Biochemist: The target is an RNA polymerase sigma-70 factor of the sigma-E family from Actinomycetes, possibly just one domain of it, and the binder is an 82-residue minibinder.

Target sequence: MEDEEYHEYVRSALPVLRRLAYVLCQDGHRADDLVQNALVKLYLAWDKARRAENRNAYARTVLVRVFLSERRANWARRVVLVDRLPEQASVPGPDPAATLALRAALATLPPKQRAALVLRYYADLSVDETAEALGCPANTVKSHTARGIAALRRVLPEEVAATQDWSGR

Starting design: DEFDEAIKEIRKQKEELAKRMGEPDLSNSEMLNILGGLLDLIQKVFKYLEDPDLTPEQRAEFEALAKTLIKMAKKLLDEMAQ

How does the starting design sit on the target?

Structural biologist: The structures and all effects on binding are computed, so they are presumably reasonable guesses rather than measurements. The binder uses its second and third helices. On helix 2, N28 and S29 form hydrogen bonds around the target's R120, Y121 and D124, while L32 and L39 lie against a hydrophobic patch around target L102. On helix 3, A73, K74 and L77 meet the target's surface from I149 to L156, and D78 forms a salt bridge with target R153. The binder's F46, E63, K67 and I70 line a target loop carrying P157 and V160.

Biochemist: Is the binder mutant K67->R predicted to outperform the starting design at binding?

Structural biologist: No, it is predicted to underperform by a wide margin. Lysine at this helix 3 position rests against target V160, and arginine does the same with the same charge, so the contacts don't explain the drop. The starting design stays.

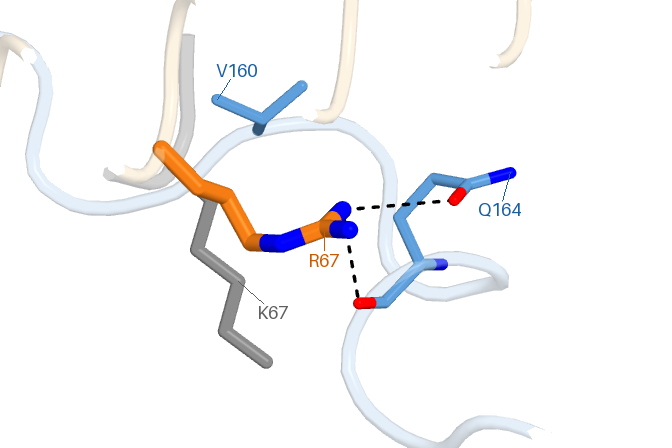
Binder replacement K67->R near target V160 and Q164, with the old side chain gray, the new one orange and target residues blue. In every panel, a dashed line is a polar contact in that particular model; the description keeps to bonds found in a majority of the models.

Biochemist: Say whether K74->A raises predicted binding.

Structural biologist: It doesn't; it lowers it in the prediction. This helix 3 lysine lies along target R153 and L156 and hydrogen-bonds to the backbone of target E158. Alanine removes a positive charge from beside R153, but is left with only a backbone hydrogen bond to that residue. Elsewhere, binder I42 and L77 gain contacts and binder N33 loses target P96. The site may prefer a larger, polar side chain, and lysine is kept.

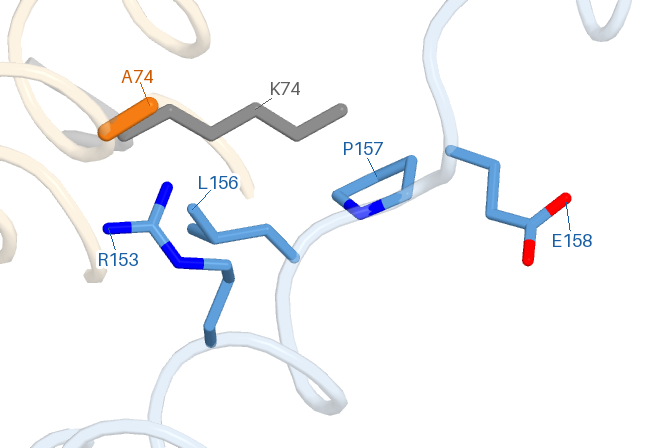
Binder K74->A with target R153, L156, P157 and E158.

Biochemist: Describe the change in predicted affinity from A73->M.

Structural biologist: Predicted affinity falls steeply, so alanine stays. Its methyl group on helix 3 sits against target L156, whereas the mutant cannot be placed reliably on the target. Perhaps methionine is too long for the space, but there are no dependable new contacts to confirm that.

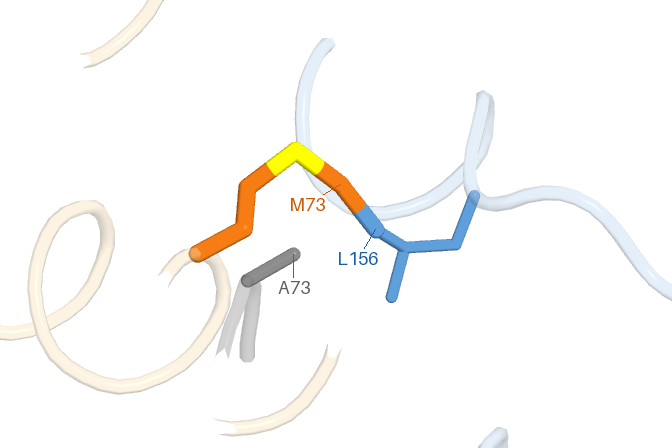
Binder A73->M beside target L156.

Biochemist: What's L39->F likely to do to binding?

Structural biologist: It is expected to enhance it, and this mutant becomes the best design so far. Leucine on helix 2 touches target A101 and L102. Phenylalanine keeps those and reaches target A105 and L156, while binder Q43 also comes against A101. The broad ring plausibly fills the hydrophobic space between these two stretches of the target more completely.

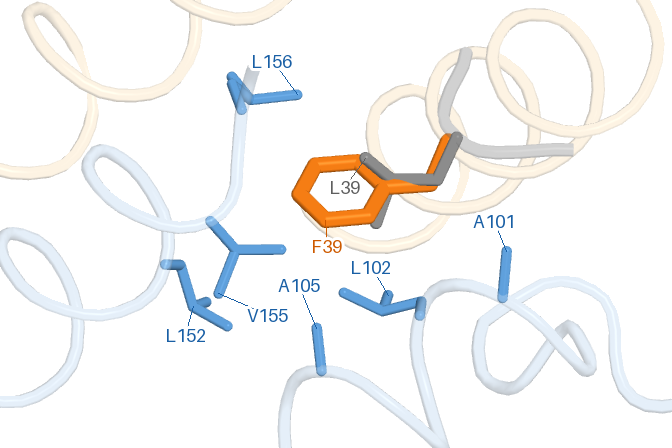
Binder L39->F among target A101, L102, A105 and L156.

Biochemist: Does K74->L give the target a stronger predicted partner than the best design so far?

Structural biologist: No, a much weaker one as modelled, and it is set aside. Leucine still lies against target R153 and L156. It gives up the hydrogen bond to the target's P157 backbone and the salt bridge with target E158 that lysine makes in this design, and binder E63 loses target V160. A purely hydrophobic side chain may be a poor match for these charged surroundings.

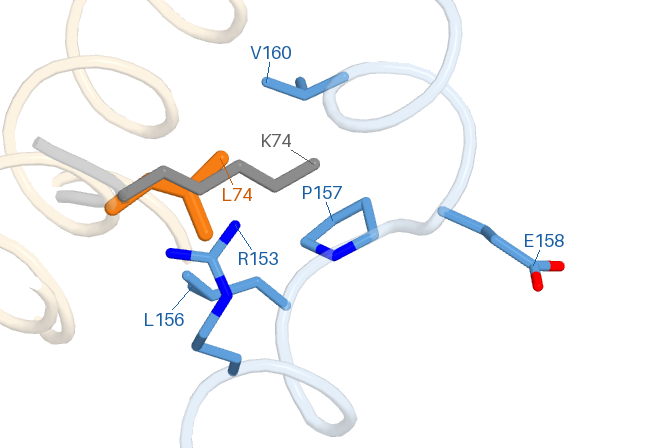
Binder K74->L with target R153, L156, P157, E158 and V160.

Biochemist: Is predicted binding diminished by K67->R in the design that carries F39?

Structural biologist: No; it is predicted to be enhanced, making this the best design so far. Both lysine and arginine lean on target V160, so again the contacts offer no explanation. The same replacement fares much worse with leucine at binder position 39, which warns against assuming that an outcome transfers between backgrounds.

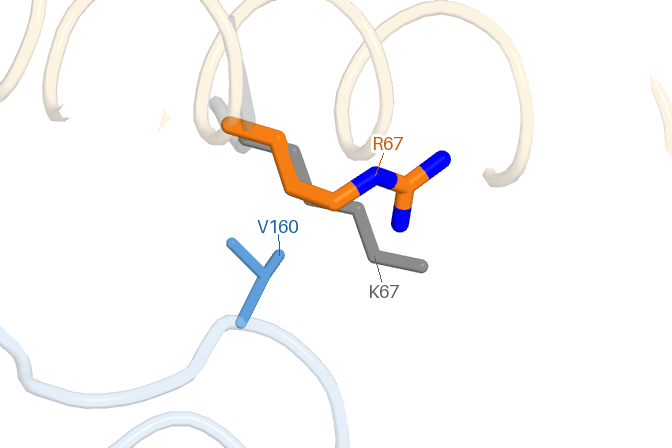
Binder K67->R beside target V160.

Biochemist: Does F46->Q outperform that design in modelled binding?

Structural biologist: No, they are predicted to perform alike, and phenylalanine stays. The ring on helix 2 contacts target P157, V160 and T163, while glutamine only grazes P157. Since that loss has no evident cost, the ring probably contributes little here.

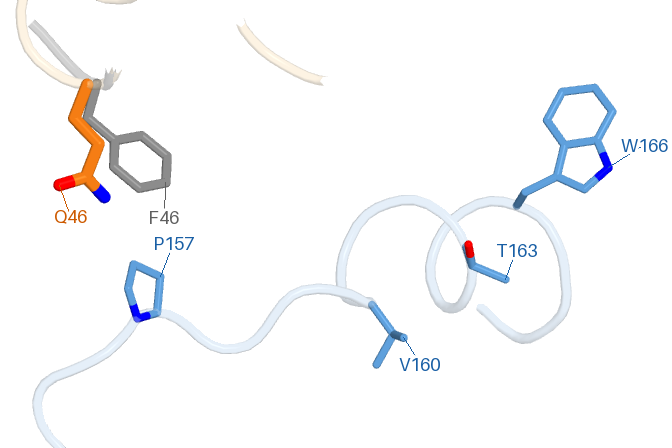
Binder F46->Q near target P157, V160, T163 and W166.

Biochemist: Say whether L32->F raises computed binding.

Structural biologist: It does raise computed binding, so F32 joins F39 and R67 in the best design so far. Leucine on helix 2 sits among target L102, Y121 and Y122. Phenylalanine holds those and extends to target V23 and L106, suggesting a hydrophobic, partly aromatic pocket with room for a ring. Binder S29 also settles against target D124. The gain comes despite lost hydrogen bonds from binder N28 to target D124 and from binder D40 to target T99 and A101.

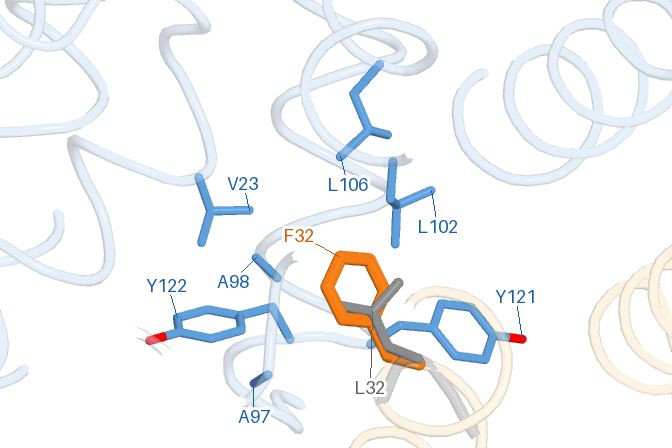
Binder L32->F among target V23, L102, L106, Y121 and Y122.

Biochemist: How does predicted affinity change with G36->Y?

Structural biologist: Predicted affinity falls, and glycine is retained. This helix 2 glycine makes a backbone hydrogen bond to target T99. Tyrosine trades that bond for side-chain contact with target A98, T99 and L102. My inference is that glycine lets the target loop approach the helix closely, and the added bulk gets in its way.

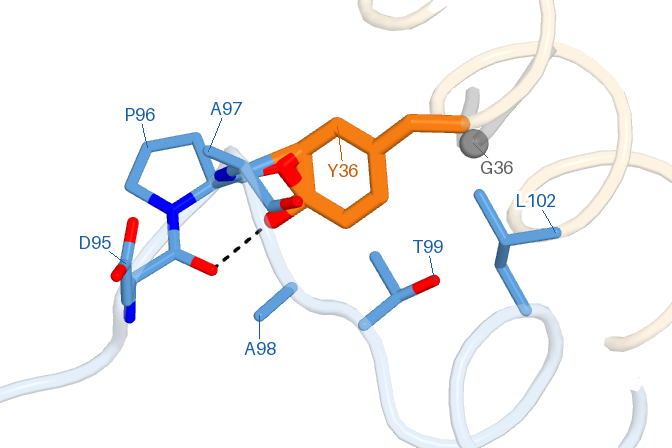
Binder G36->Y with the target's D95 to T99 stretch and L102.

Biochemist: What's K47->N likely to do to binding?

Structural biologist: Likely nothing, going by the prediction. Neither lysine nor asparagine at this helix 2 position keeps a consistent hold on the target. Binder Q43 loses touch with target A101 at no apparent cost, and the replacement is not carried forward.

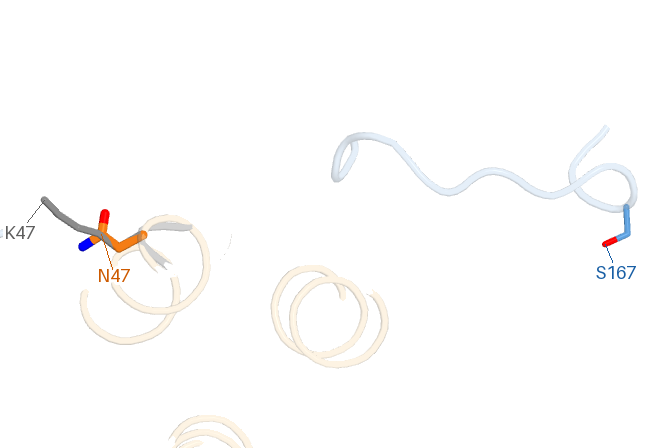
Binder K47->N with target S167.

Biochemist: Would S29->T be expected to give the target a stronger partner?

Structural biologist: No, an equivalent one by prediction, so serine remains. Both residues link the helix 2 backbone to that of target Y121 by a hydrogen bond. Serine also bonds to and touches target D124, whereas threonine bonds to the backbone of target Y121 and Y122. Binder D40 regains its bond to target T99, and binder F46 meets target V160. These exchanges seem to balance out.

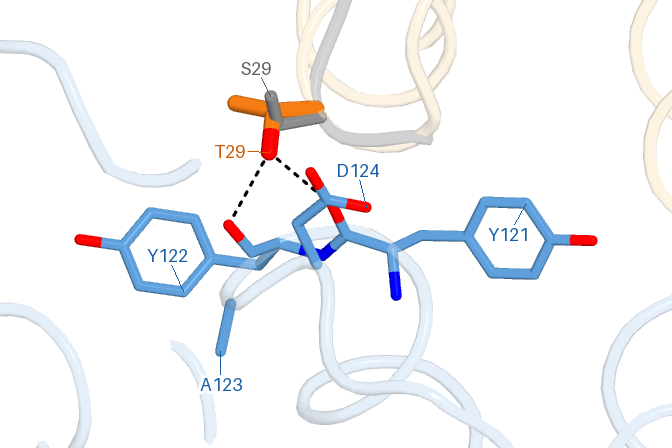
Binder S29->T beside target Y121, Y122, A123 and D124.

Biochemist: Is modelled binding diminished in the F46->H mutant?

Structural biologist: No, modelled binding is undiminished, though no better, and phenylalanine stays. Here phenylalanine touches target P157 and W166, while histidine keeps only P157. Binder S29 loses its hydrogen bond to target D124, and binder A66 and R67 part from target V160. As with glutamine, position 46 appears to tolerate a more polar residue.

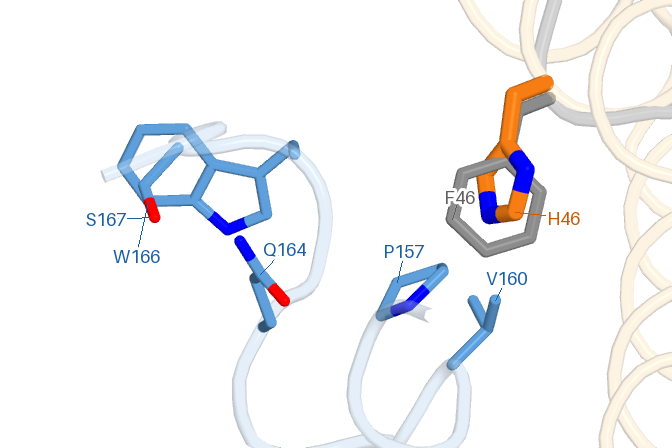
Binder F46->H near target P157, V160 and W166.

Biochemist: Is L77->G predicted to outperform the best design so far?

Structural biologist: No, it is predicted to underperform badly, and leucine is kept. From helix 3, leucine nestles against target I149, L152 and R153. With glycine, no trustworthy bound arrangement emerges. Removing the side chain probably takes away a hydrophobic anchor, and glycine may also loosen the helix.

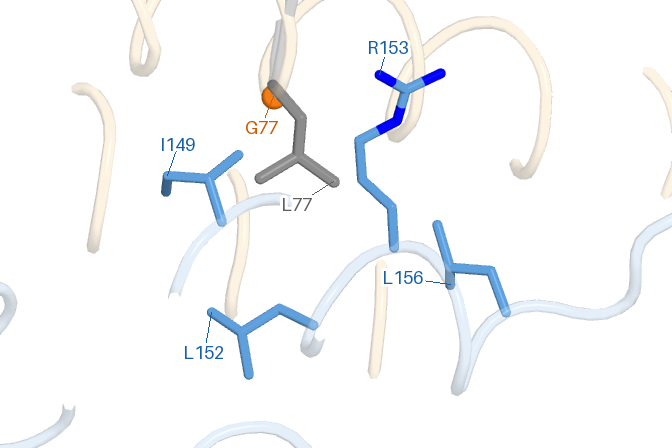
Binder L77->G with target I149, L152, R153 and L156.

Biochemist: Say whether I70->V raises predicted binding.

Structural biologist: It doesn't; predicted binding is flat, so isoleucine stays. Valine is a carbon shorter but still reaches target P157 from helix 3, and binder F46 picks up target V160. Either branched hydrophobic residue seems adequate against that proline.

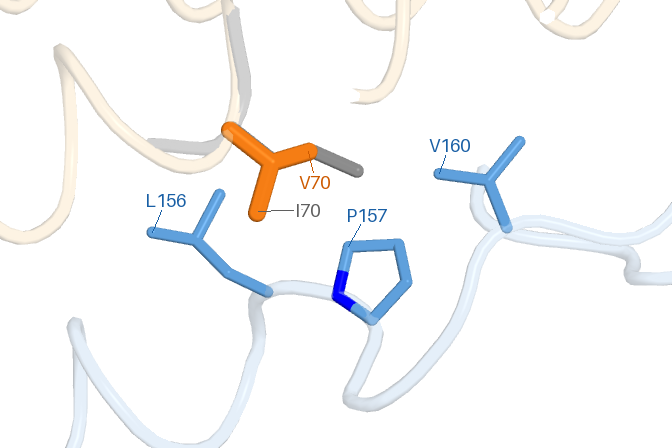
Binder I70->V beside target L156, P157 and V160.

Biochemist: Describe what A66->G does to predicted affinity.

Structural biologist: Predicted affinity holds steady, and alanine remains. Its methyl group on helix 3 touches target V160, which glycine hardly reaches. Binder F46 gains contact with V160 and may compensate, or the methyl may simply matter little.

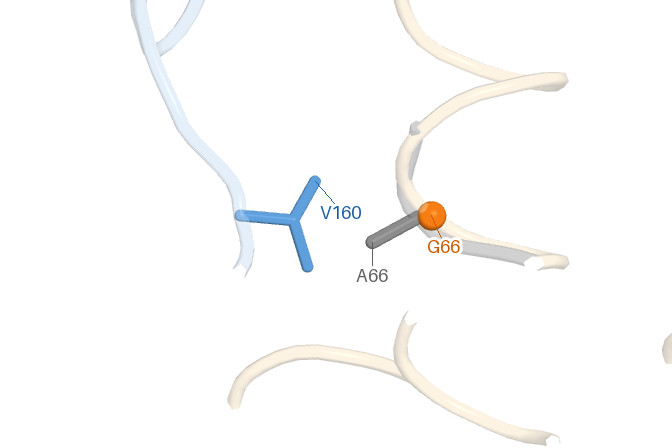
Binder A66->G beside target V160.

Biochemist: What's K74->H likely to do to binding?

Structural biologist: The expectation is no real change, so lysine stays. Histidine keeps contact with target R153 without lysine's like charge, but loses target L156 and the hydrogen bond to the target's P157 backbone. That bond therefore looks dispensable. Set beside alanine and leucine, this suggests that a sizeable polar residue suits the site, although those mutants have different backgrounds.

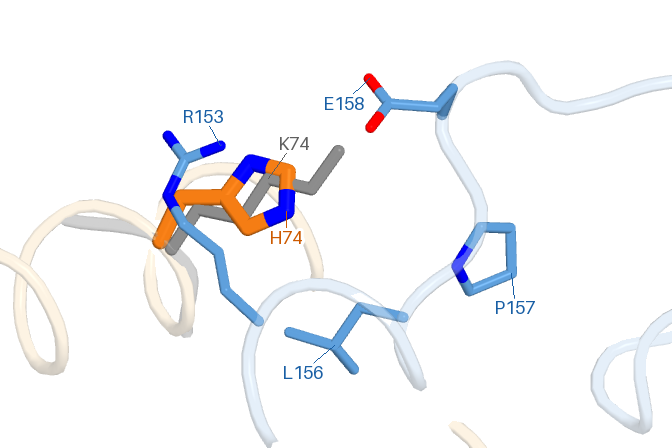
Binder K74->H with target R153, L156, P157 and E158.

Biochemist: Does E63->Q give the target a stronger predicted partner?

Structural biologist: No, an equivalent one as computed, and it is not adopted. Glutamate and glutamine have similar shapes, and both rest on target V160 from helix 3. The negative charge appears unimportant against this nonpolar neighbour.

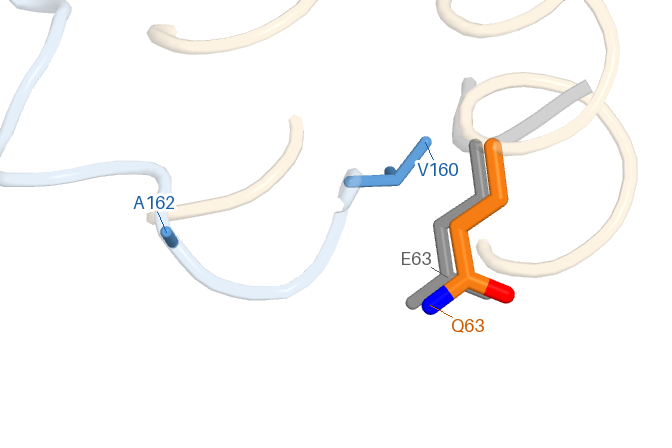
Binder E63->Q near target V160 and A162.

Biochemist: Which design is best overall?

Structural biologist: The one carrying L32->F, L39->F and K67->R. It is predicted to bind far better than the starting design, and its interface is modelled with confidence.

Final design: DEFDEAIKEIRKQKEELAKRMGEPDLSNSEMFNILGGLFDLIQKVFKYLEDPDLTPEQRAEFEALARTLIKMAKKLLDEMAQ

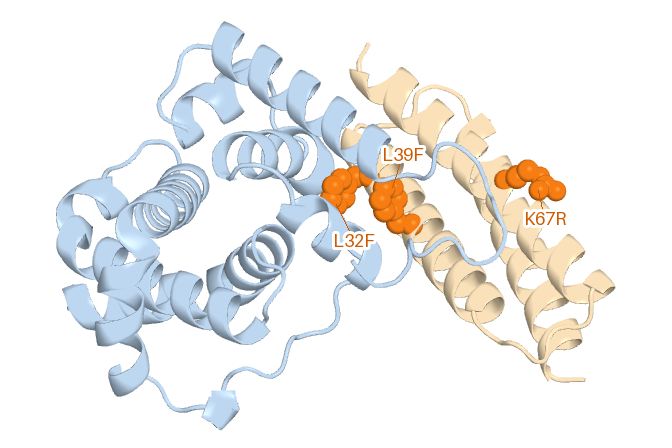
The whole final complex, with the target pale blue, the binder pale orange and the side chains that differ from the start as orange spheres.

Biochemist: So what does this target want from a binder?

Structural biologist: The predictions favor phenylalanine at binder positions 32 and 39. The first fills the target pocket of V23, L102, L106, Y121 and Y122, and the second spans target A101, L102, A105, L156 and W166. They also favor keeping the binder's hydrophobic L77 against target I149, L152 and R153. Around this core, binder N28 and S29 supply hydrogen bonds, with threonine also accepted at 29, and binder D78 pairs with target R153, though no mutant tests that bridge.

The modelled fit favors small residues at binder positions 36 and 73, and a polar one such as lysine or histidine at 74. Arginine at 67 is favored only with F39 present, for reasons the contacts don't reveal. Binder positions 46, 47, 63, 66 and 70 tolerate the replacements tried without gaining from them. The predictions argue against adding bulk at 36 or 73, putting alanine or leucine at 74, and stripping the side chain from 77.